# Shaping a helical minibinder against a glutaredoxin

The target is a glutaredoxin family protein from a Dehalococcoidia bacterium: MTDPDVVVYTQPHCAACSQVEHFLESRGVPFTLYDVSQDVAALNEIVSRGYMGTPVTRVGDRWVAGFRRKELESLLHDR

The starting design is an 81-residue minibinder: SNEEVAEILKELAEASEKNEELKQILEELIKAIKMLDEDPEEGISALRFVKIRLENVPEENKPLAKKVIKLIDKVIERALQ

Folding the sequences together gives this model.
């Protein structure tokens, strides 16, 4: 696995970010974290797409804002 | 403190008329403040995101950004009690 299909854009002190991470971990889904407070390119990526906060999760080419359990489950199932 | 807040927000609103990035930041700030009333934890997280954006504005806007960041810090401090 050289290019994880799942990415989470996070920031410090973000409870919803922790919820997404825990959800993915509990399902054994490998993912890459980008902390937007430390990575301006990651910040620009989600801002350019119109997102106003974290978490933002990418599964393949699909994007989810916030902790949306049912939506995340659907995207992971369709992989 | 209310007068200080109003002056900073007026300055941001004026700058946003000529700057699309600052306009987006102002909109995000207003939404984050409104979110504090509905869900303090989510509101604080949204304010921290706006702060992150302000830390990354071009040099010409850094003086205004610093004023707004100080305002955001005070708002977060009050929300945390």
């Amino acid at each position: 696995m050289t290019d994880p299909d799942v990415v989470v854009y996070t920031q410090p002190h973000c409870a919803a970010c922790s919820q997404v991470e825990h959800f993915l971990e509990s399902r054994g889904v490998p993912f890459t974290l980008y902390d937007v407070s430390q990575d301006v390119a990651a910040l620009n990526e989600i801002v350019s797409r119109g997102y106003m906060g974290t978490p933002v999760t990418r599964v393949g080419d699909r994007w989810v804002a916030g902790f949306r359990r049912k939506e995340l489950e659907s995207l992971l199932h369709d992989r | 403190s209310n007068e200080e807040v109003a002056e900073i927000l007026k300055e941001l609103a004026e700058a946003s008329e000529k700057n699309e990035e600052l306009k987006q930041i102002l909109e995000e700030l207003i939404k984050a403040i409104k979110m504090l009333d509905e869900d303090p934890e989510e509101g604080i997280s949204a304010l921290r995101f706006v702060k992150i954006r302000l830390e990354n504005v071009p040099e010409e806007n850094k003086p205004l950004a610093k004023k707004v960041i100080k305002l955001i810090d005070k708002v977060i401090e009050r929300a945390l009690q």

The site combines a hydrophobic stretch of target helix (V40, L43, I46, V47) with loops around Q11, V36 and M52. The binder's third helix lies across it, presenting S45, R48, F49, I52, R53 and N56, while E28 and K31 on its second helix rest against target M52.

Each variant is compared with the reference, the best design so far. All structures and outcomes here come from computational prediction, not from measurement.

## The second helix and the target's M52 loop

The first variant changes E to K at position 14, E to Y at position 28, P to R at position 40 and R to M at position 53. It ranks better and becomes the reference.

Binder E28 touched only target M52, whereas the tyrosine lies against Y51 and M52 and hydrogen bonds to the backbone of G50 and Y51. Binder M53 keeps the arginine's contact with target V47, offering an uncharged partner for that nonpolar residue. Positions 14 and 40 make no lasting contact. Elsewhere, binder Q24 gains a hydrogen bond to the V47 backbone, and binder E41 leaves target A15. The tyrosine is a plausible contributor, but its effect is not isolated.

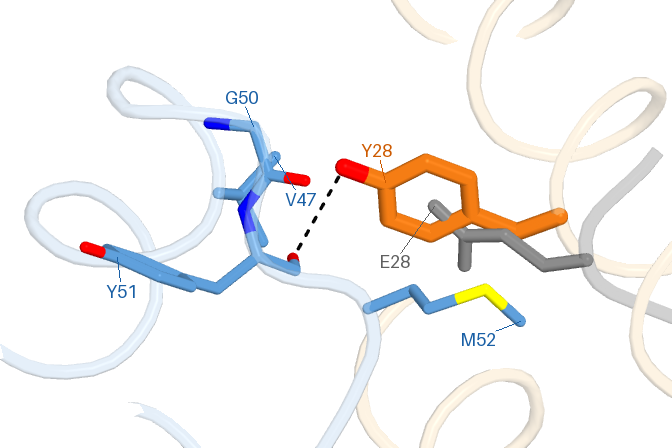
E to Y at position 28, with the old side chain in gray, the new one in orange, and target V47, G50, Y51 and M52 in blue. In every panel, a dashed line is a polar contact in that particular model; the description keeps to bonds found in a majority of the models.

## The third helix and the hydrophobic patch

Changing F to T at position 49 and I to W at position 52 is predicted to be strongly deleterious. In the reference, binder F49 sits among target V36, L43, I46, V47 and the M52 loop, with binder I52 beside it on Q11, V36, S37 and L43. The variant cannot be placed reliably. Threonine may leave a gap while tryptophan crowds its neighbours.

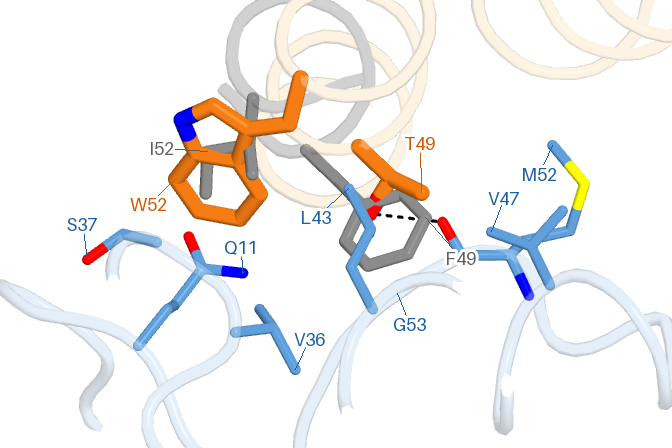
F to T at position 49 and I to W at position 52, near target V36, L43 and M52.

With A to Y at position 46 and N to F at position 56, predicted binding is unchanged, and the reference stays. The tyrosine reaches target M52, and the phenylalanine adds target S37 to the asparagine's contacts with V40 and L43. Binder M53 also reaches L43, but hydrogen bonds to target V47, G50 and Q11 disappear. The added packing and lost polar contacts may offset each other.

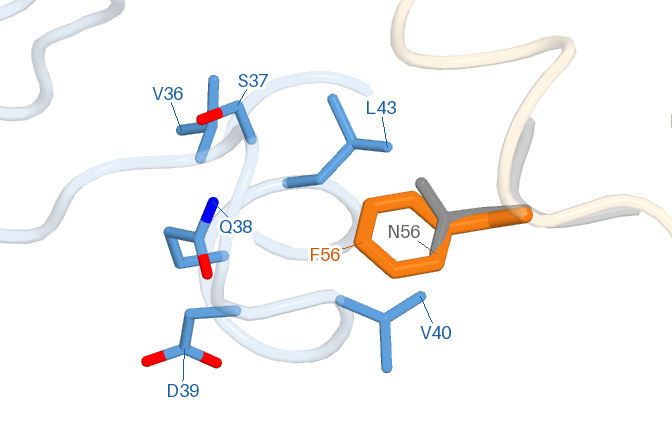
N to F at position 56, near target S37, V40 and L43.

The next variant, I to E at position 52 with M to A at position 53, ranks far worse. It has no trustworthy bound structure, so the explanation rests on chemistry. Glutamate would bring a charge against target V36 and L43, where shedding water is costly, and alanine is probably too short to cover target V47.

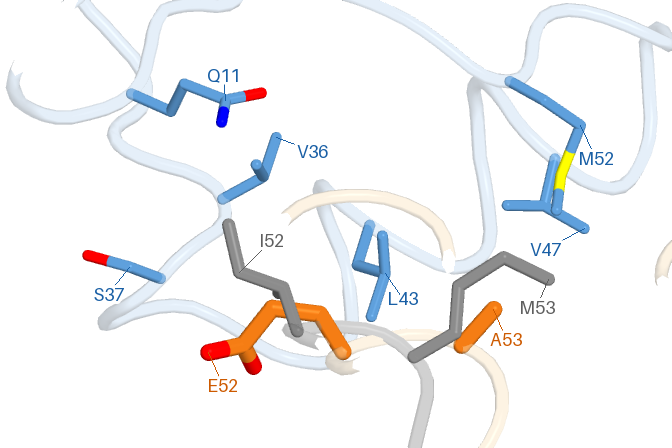
I to E at position 52 and M to A at position 53, near target V36, L43 and V47.

Predicted binding is reduced by A to K at position 15 together with R to E at position 48. Binder R48 lay against target H13, while the shorter, oppositely charged glutamate only grazes Q11. Position 15, on the first helix, has no stable target contact in either form. Losing the H13 contact is the more direct explanation, though an effect of the lysine on the binder's fold is possible.

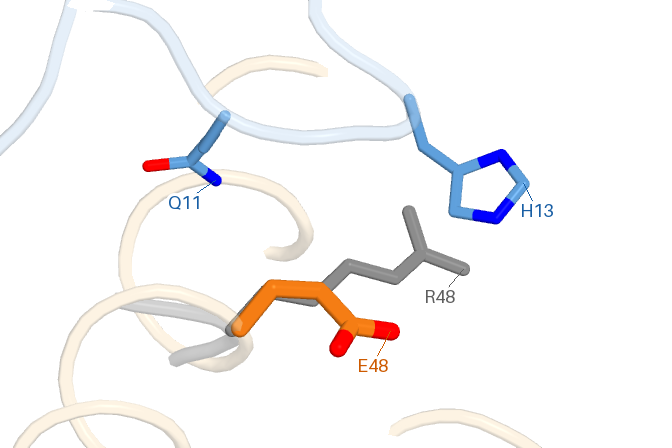
R to E at position 48, beside target Q11 and H13.

Substituting Y to E at position 28 and F to Q at position 49 sharply reduces predicted binding. No dependable arrangement of the complex emerges. Both aromatic rings that met target M52 are gone, and polar glutamine is probably a poor match for the hydrophobic surface that binder F49 covered.

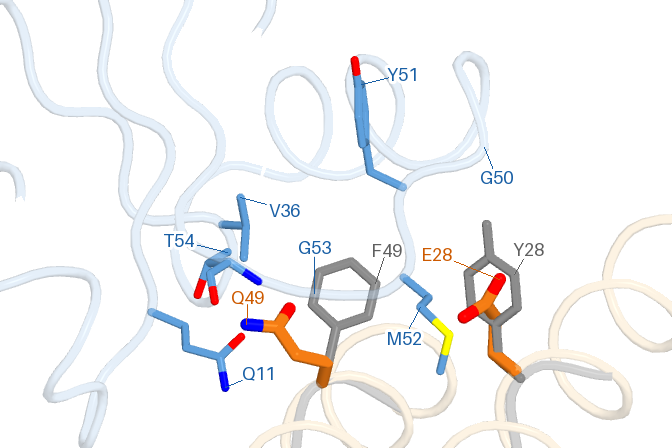
F to Q at position 49 and Y to E at position 28, laid onto the earlier design's pose near target V36, Y51 and M52.

Pairing S to A at position 45 with F to L at position 49 also ranks far worse. Of the phenylalanine's broad contacts, leucine keeps only target M52. Binder S45 used its backbone to hydrogen bond to target Q11, whereas alanine merely brushes Q11 and M52. The second helix changes partners too: Y28 shifts toward target V47, M35 meets target M52, and Q24 loses its hydrogen bond. This suggests that the binder settles differently, and that hydrophobicity alone may not suffice at position 49.

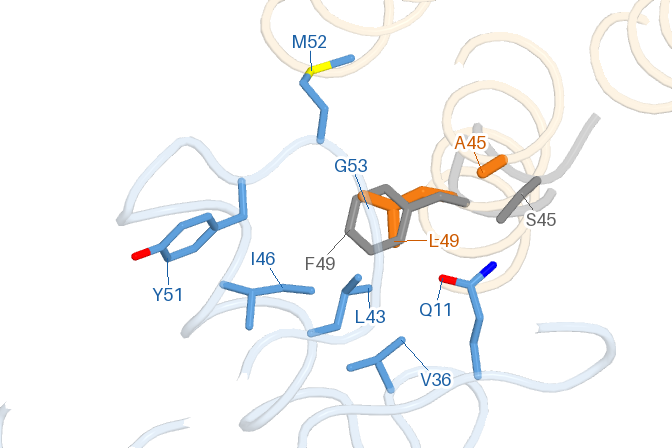
F to L at position 49 and S to A at position 45, near target Q11, L43, I46 and M52.

A variant with I to M at position 52 and N to I at position 56 is predicted to be strongly deleterious. Both new side chains touch the same target residues as the old ones, so their contacts do not explain the drop. Elsewhere, binder F49 loses target V36 and binder Q24 loses its hydrogen bond to V47, perhaps reflecting a subtly altered fit.

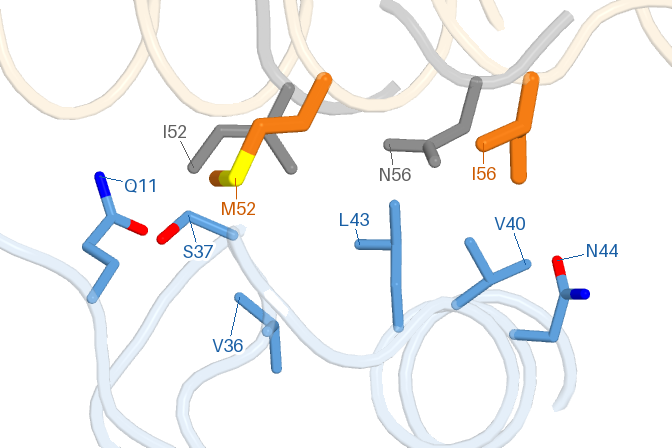
I to M at position 52 and N to I at position 56, near target V36, S37, V40 and L43.

Predicted binding is greatly reduced by F to I at position 49 combined with I to M at position 52. Isoleucine at 49 reaches only target L43 and M52, and the new methionine lacks the contact with target Q11. Binder N56 leaves target L43, while binder M35 picks up target M52. Like leucine, isoleucine seems unable to span the space that the ring fills.

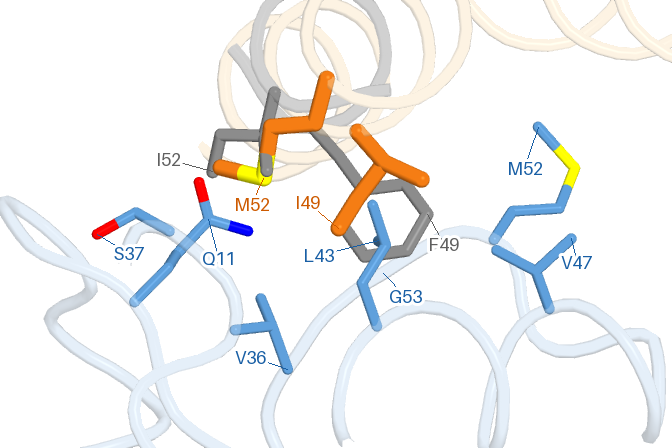
F to I at position 49 and I to M at position 52, near target Q11, V36, L43 and M52.

## Around target V47

Changing Q to R at position 24 and Y to S at position 28 is predicted to be neutral, and neither substitution is kept. Arginine only skims target V47, without the glutamine's hydrogen bond. Serine still touches target M52 but gives up the packing against Y51 and the bonds to the G50 and Y51 backbone. These contacts appear dispensable here, a reason for caution in crediting the first gain to binder Y28.

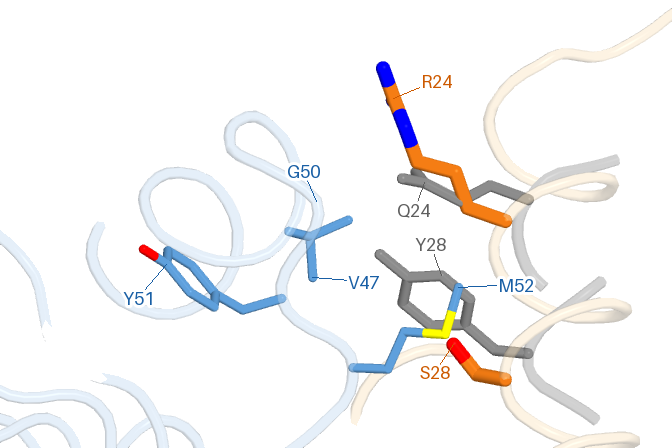
Y to S at position 28 and Q to R at position 24, near target V47, G50, Y51 and M52.

With F to V at position 49 and M to F at position 53, the design ranks far worse. Its placement on the target is uncertain. Valine probably leaves much of the central patch uncovered, and a ring one helical turn away, where methionine met target V47, apparently cannot compensate.

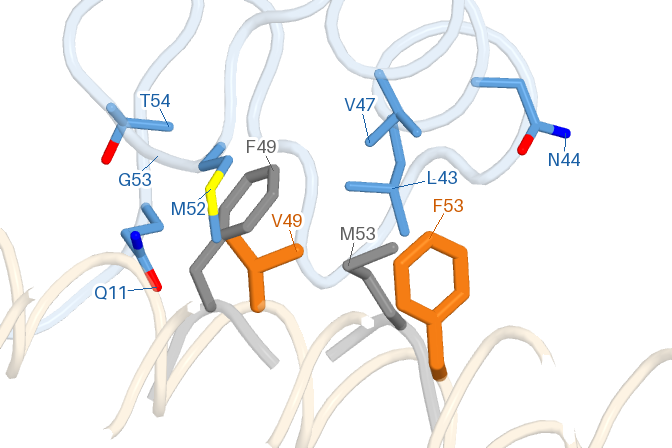
F to V at position 49 and M to F at position 53, near target L43, V47 and M52.

The combination of Q to Y at position 24 and I to W at position 52 is predicted to be highly deleterious. There is no reliable complex from which to read new contacts. Both variants carrying this tryptophan behave alike, suggesting that it is too bulky for the space beside target V36 and L43, although neither tests it alone.

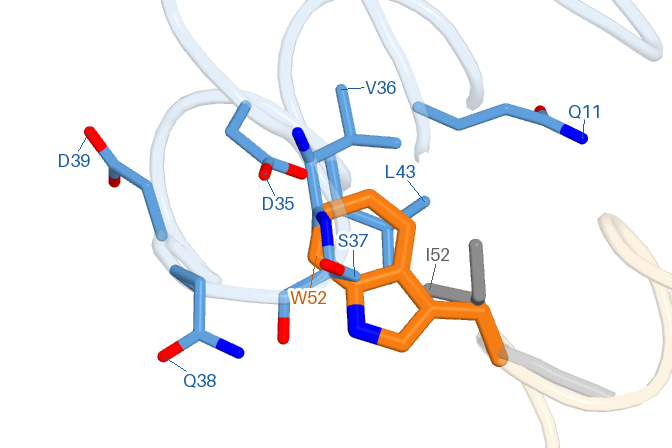
I to W at position 52, laid onto the earlier design's pose near target Q11, V36, S37 and L43.

Another variant makes four substitutions: Q to I at position 24, Y to R at position 28, K to R at position 31 and A to L at position 46. It ranks worse. Both arginines and the leucine touch target M52, but isoleucine hardly reaches V47, and the hydrogen bonds from positions 24 and 28 vanish. Since an earlier variant lost those bonds without penalty, the contacts do not fully explain this result.

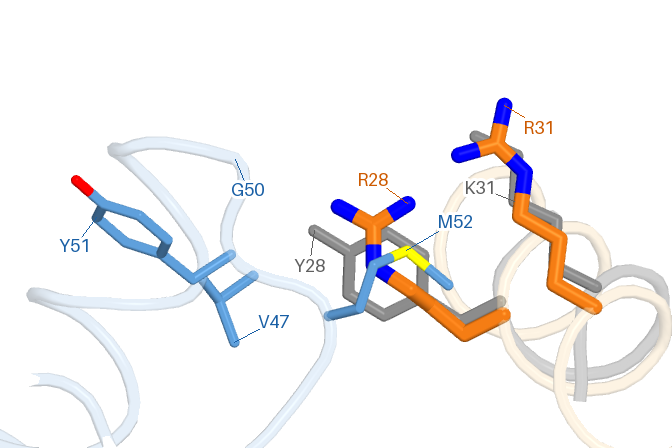
Y to R at position 28 and K to R at position 31, near target V47, G50, Y51 and M52.

## Between the target's Q11 and M52 loops

Predicted binding is improved by M to E at position 35 with S to N at position 45, and this variant becomes the reference. In the previous reference, binder S45 bonded to target Q11 only through its backbone. Asparagine keeps that bond, adds side-chain hydrogen bonds to Q11 and the backbone of target T54, and rests against C14. Its longer amide side chain can both donate and accept hydrogen bonds, which plausibly suits bridging the two loops. Position 35 makes no persistent contact before or after, but its contribution cannot be separated.

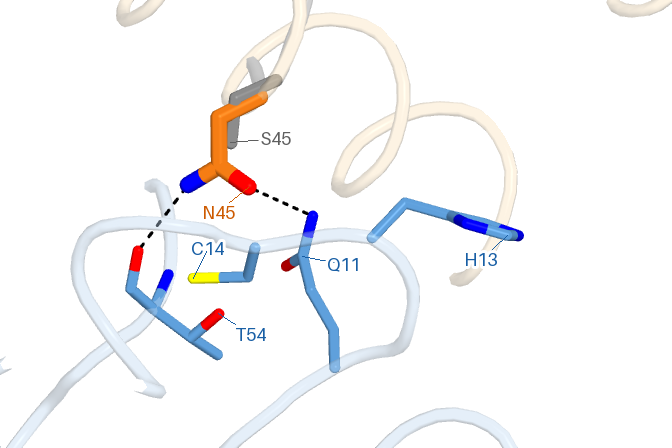
S to N at position 45, among target Q11, H13, C14 and T54.

Against this reference, Y to L at position 28 with F to Y at position 49 ranks worse. Leucine keeps target M52 but loses Y51. The new tyrosine hydrogen bonds to the target Y51 backbone and retains I46 and the M52 loop, yet loses V36, L43 and V47. Its hydroxyl may draw the ring toward a polar partner at the expense of hydrophobic packing.

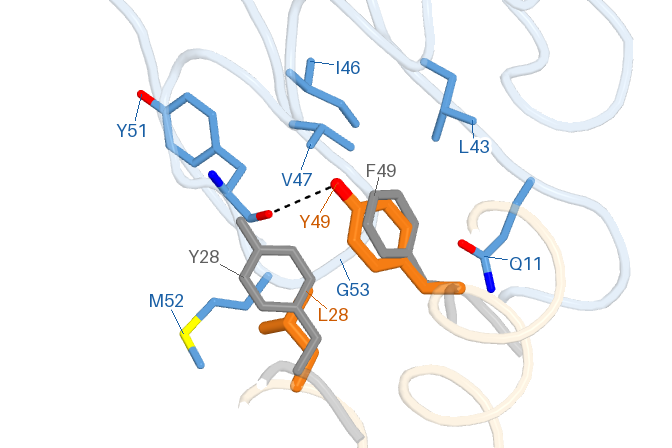
F to Y at position 49 and Y to L at position 28, near target L43, I46, Y51 and M52.

Combining Y to Q at position 28, K to R at position 31, I to L at position 52 and M to N at position 53 greatly reduces predicted binding. Positions 28 and 31 still meet target M52, but glutamine loses the tyrosine's hold on Y51. Leucine keeps target V36 and S37 while losing Q11 and L43, asparagine only grazes L43 and V47, and binder F49 loses V36. Looser packing across the hydrophobic patch is a likely cause, though no single substitution can be blamed.

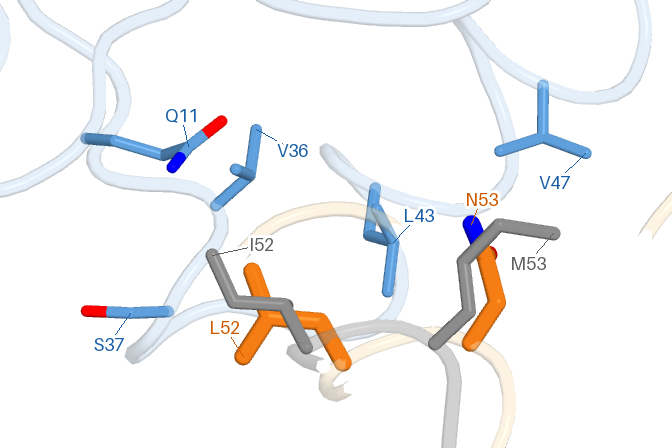
I to L at position 52 and M to N at position 53, near target V36, S37, L43 and V47.

## The whole interface

The best design overall ranks better than the start and carries K14, Y28, E35, R40, N45 and M53: SNEEVAEILKELAKASEKNEELKQILEYLIKAIKELDEDREEGINALRFVKIMLENVPEENKPLAKKVIKLIDKVIERALQ

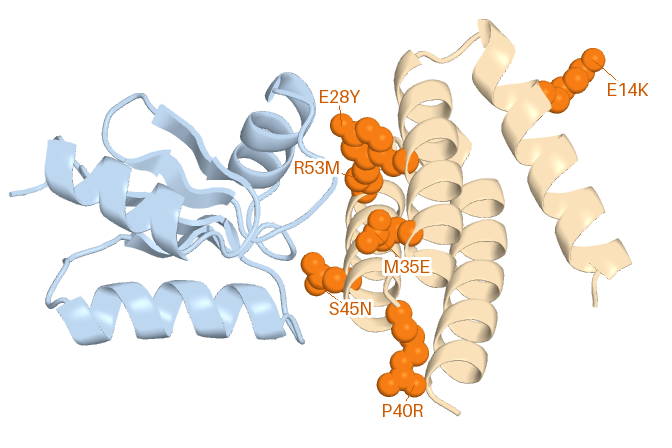
The final complex, with the target in pale blue, the binder in pale orange and side chains that differ from the start as orange spheres.

The predictions favor an interface centred on binder F49 and I52: a flat, nonpolar ring between the target's helix and M52 loop, and a compact branched side chain against target V36 and L43. Every variant that changes either ranks worse, usually far worse, though each includes more than one substitution.

Around that centre, they favor asparagine at binder position 45 to link target Q11 and T54, arginine at 48 against target H13, and methionine at 53 over target V47. The edge looks more tolerant, since binder positions 24, 28, 46 and 56 all change in variants predicted to be neutral.

They argue against smaller or more polar residues at binder position 49, against bulk, charge or even a reshaped hydrophobic side chain at 52, and against glutamate at 48. Extra hydrogen bonds accompany better predicted binding only where F49 and I52 remain in place.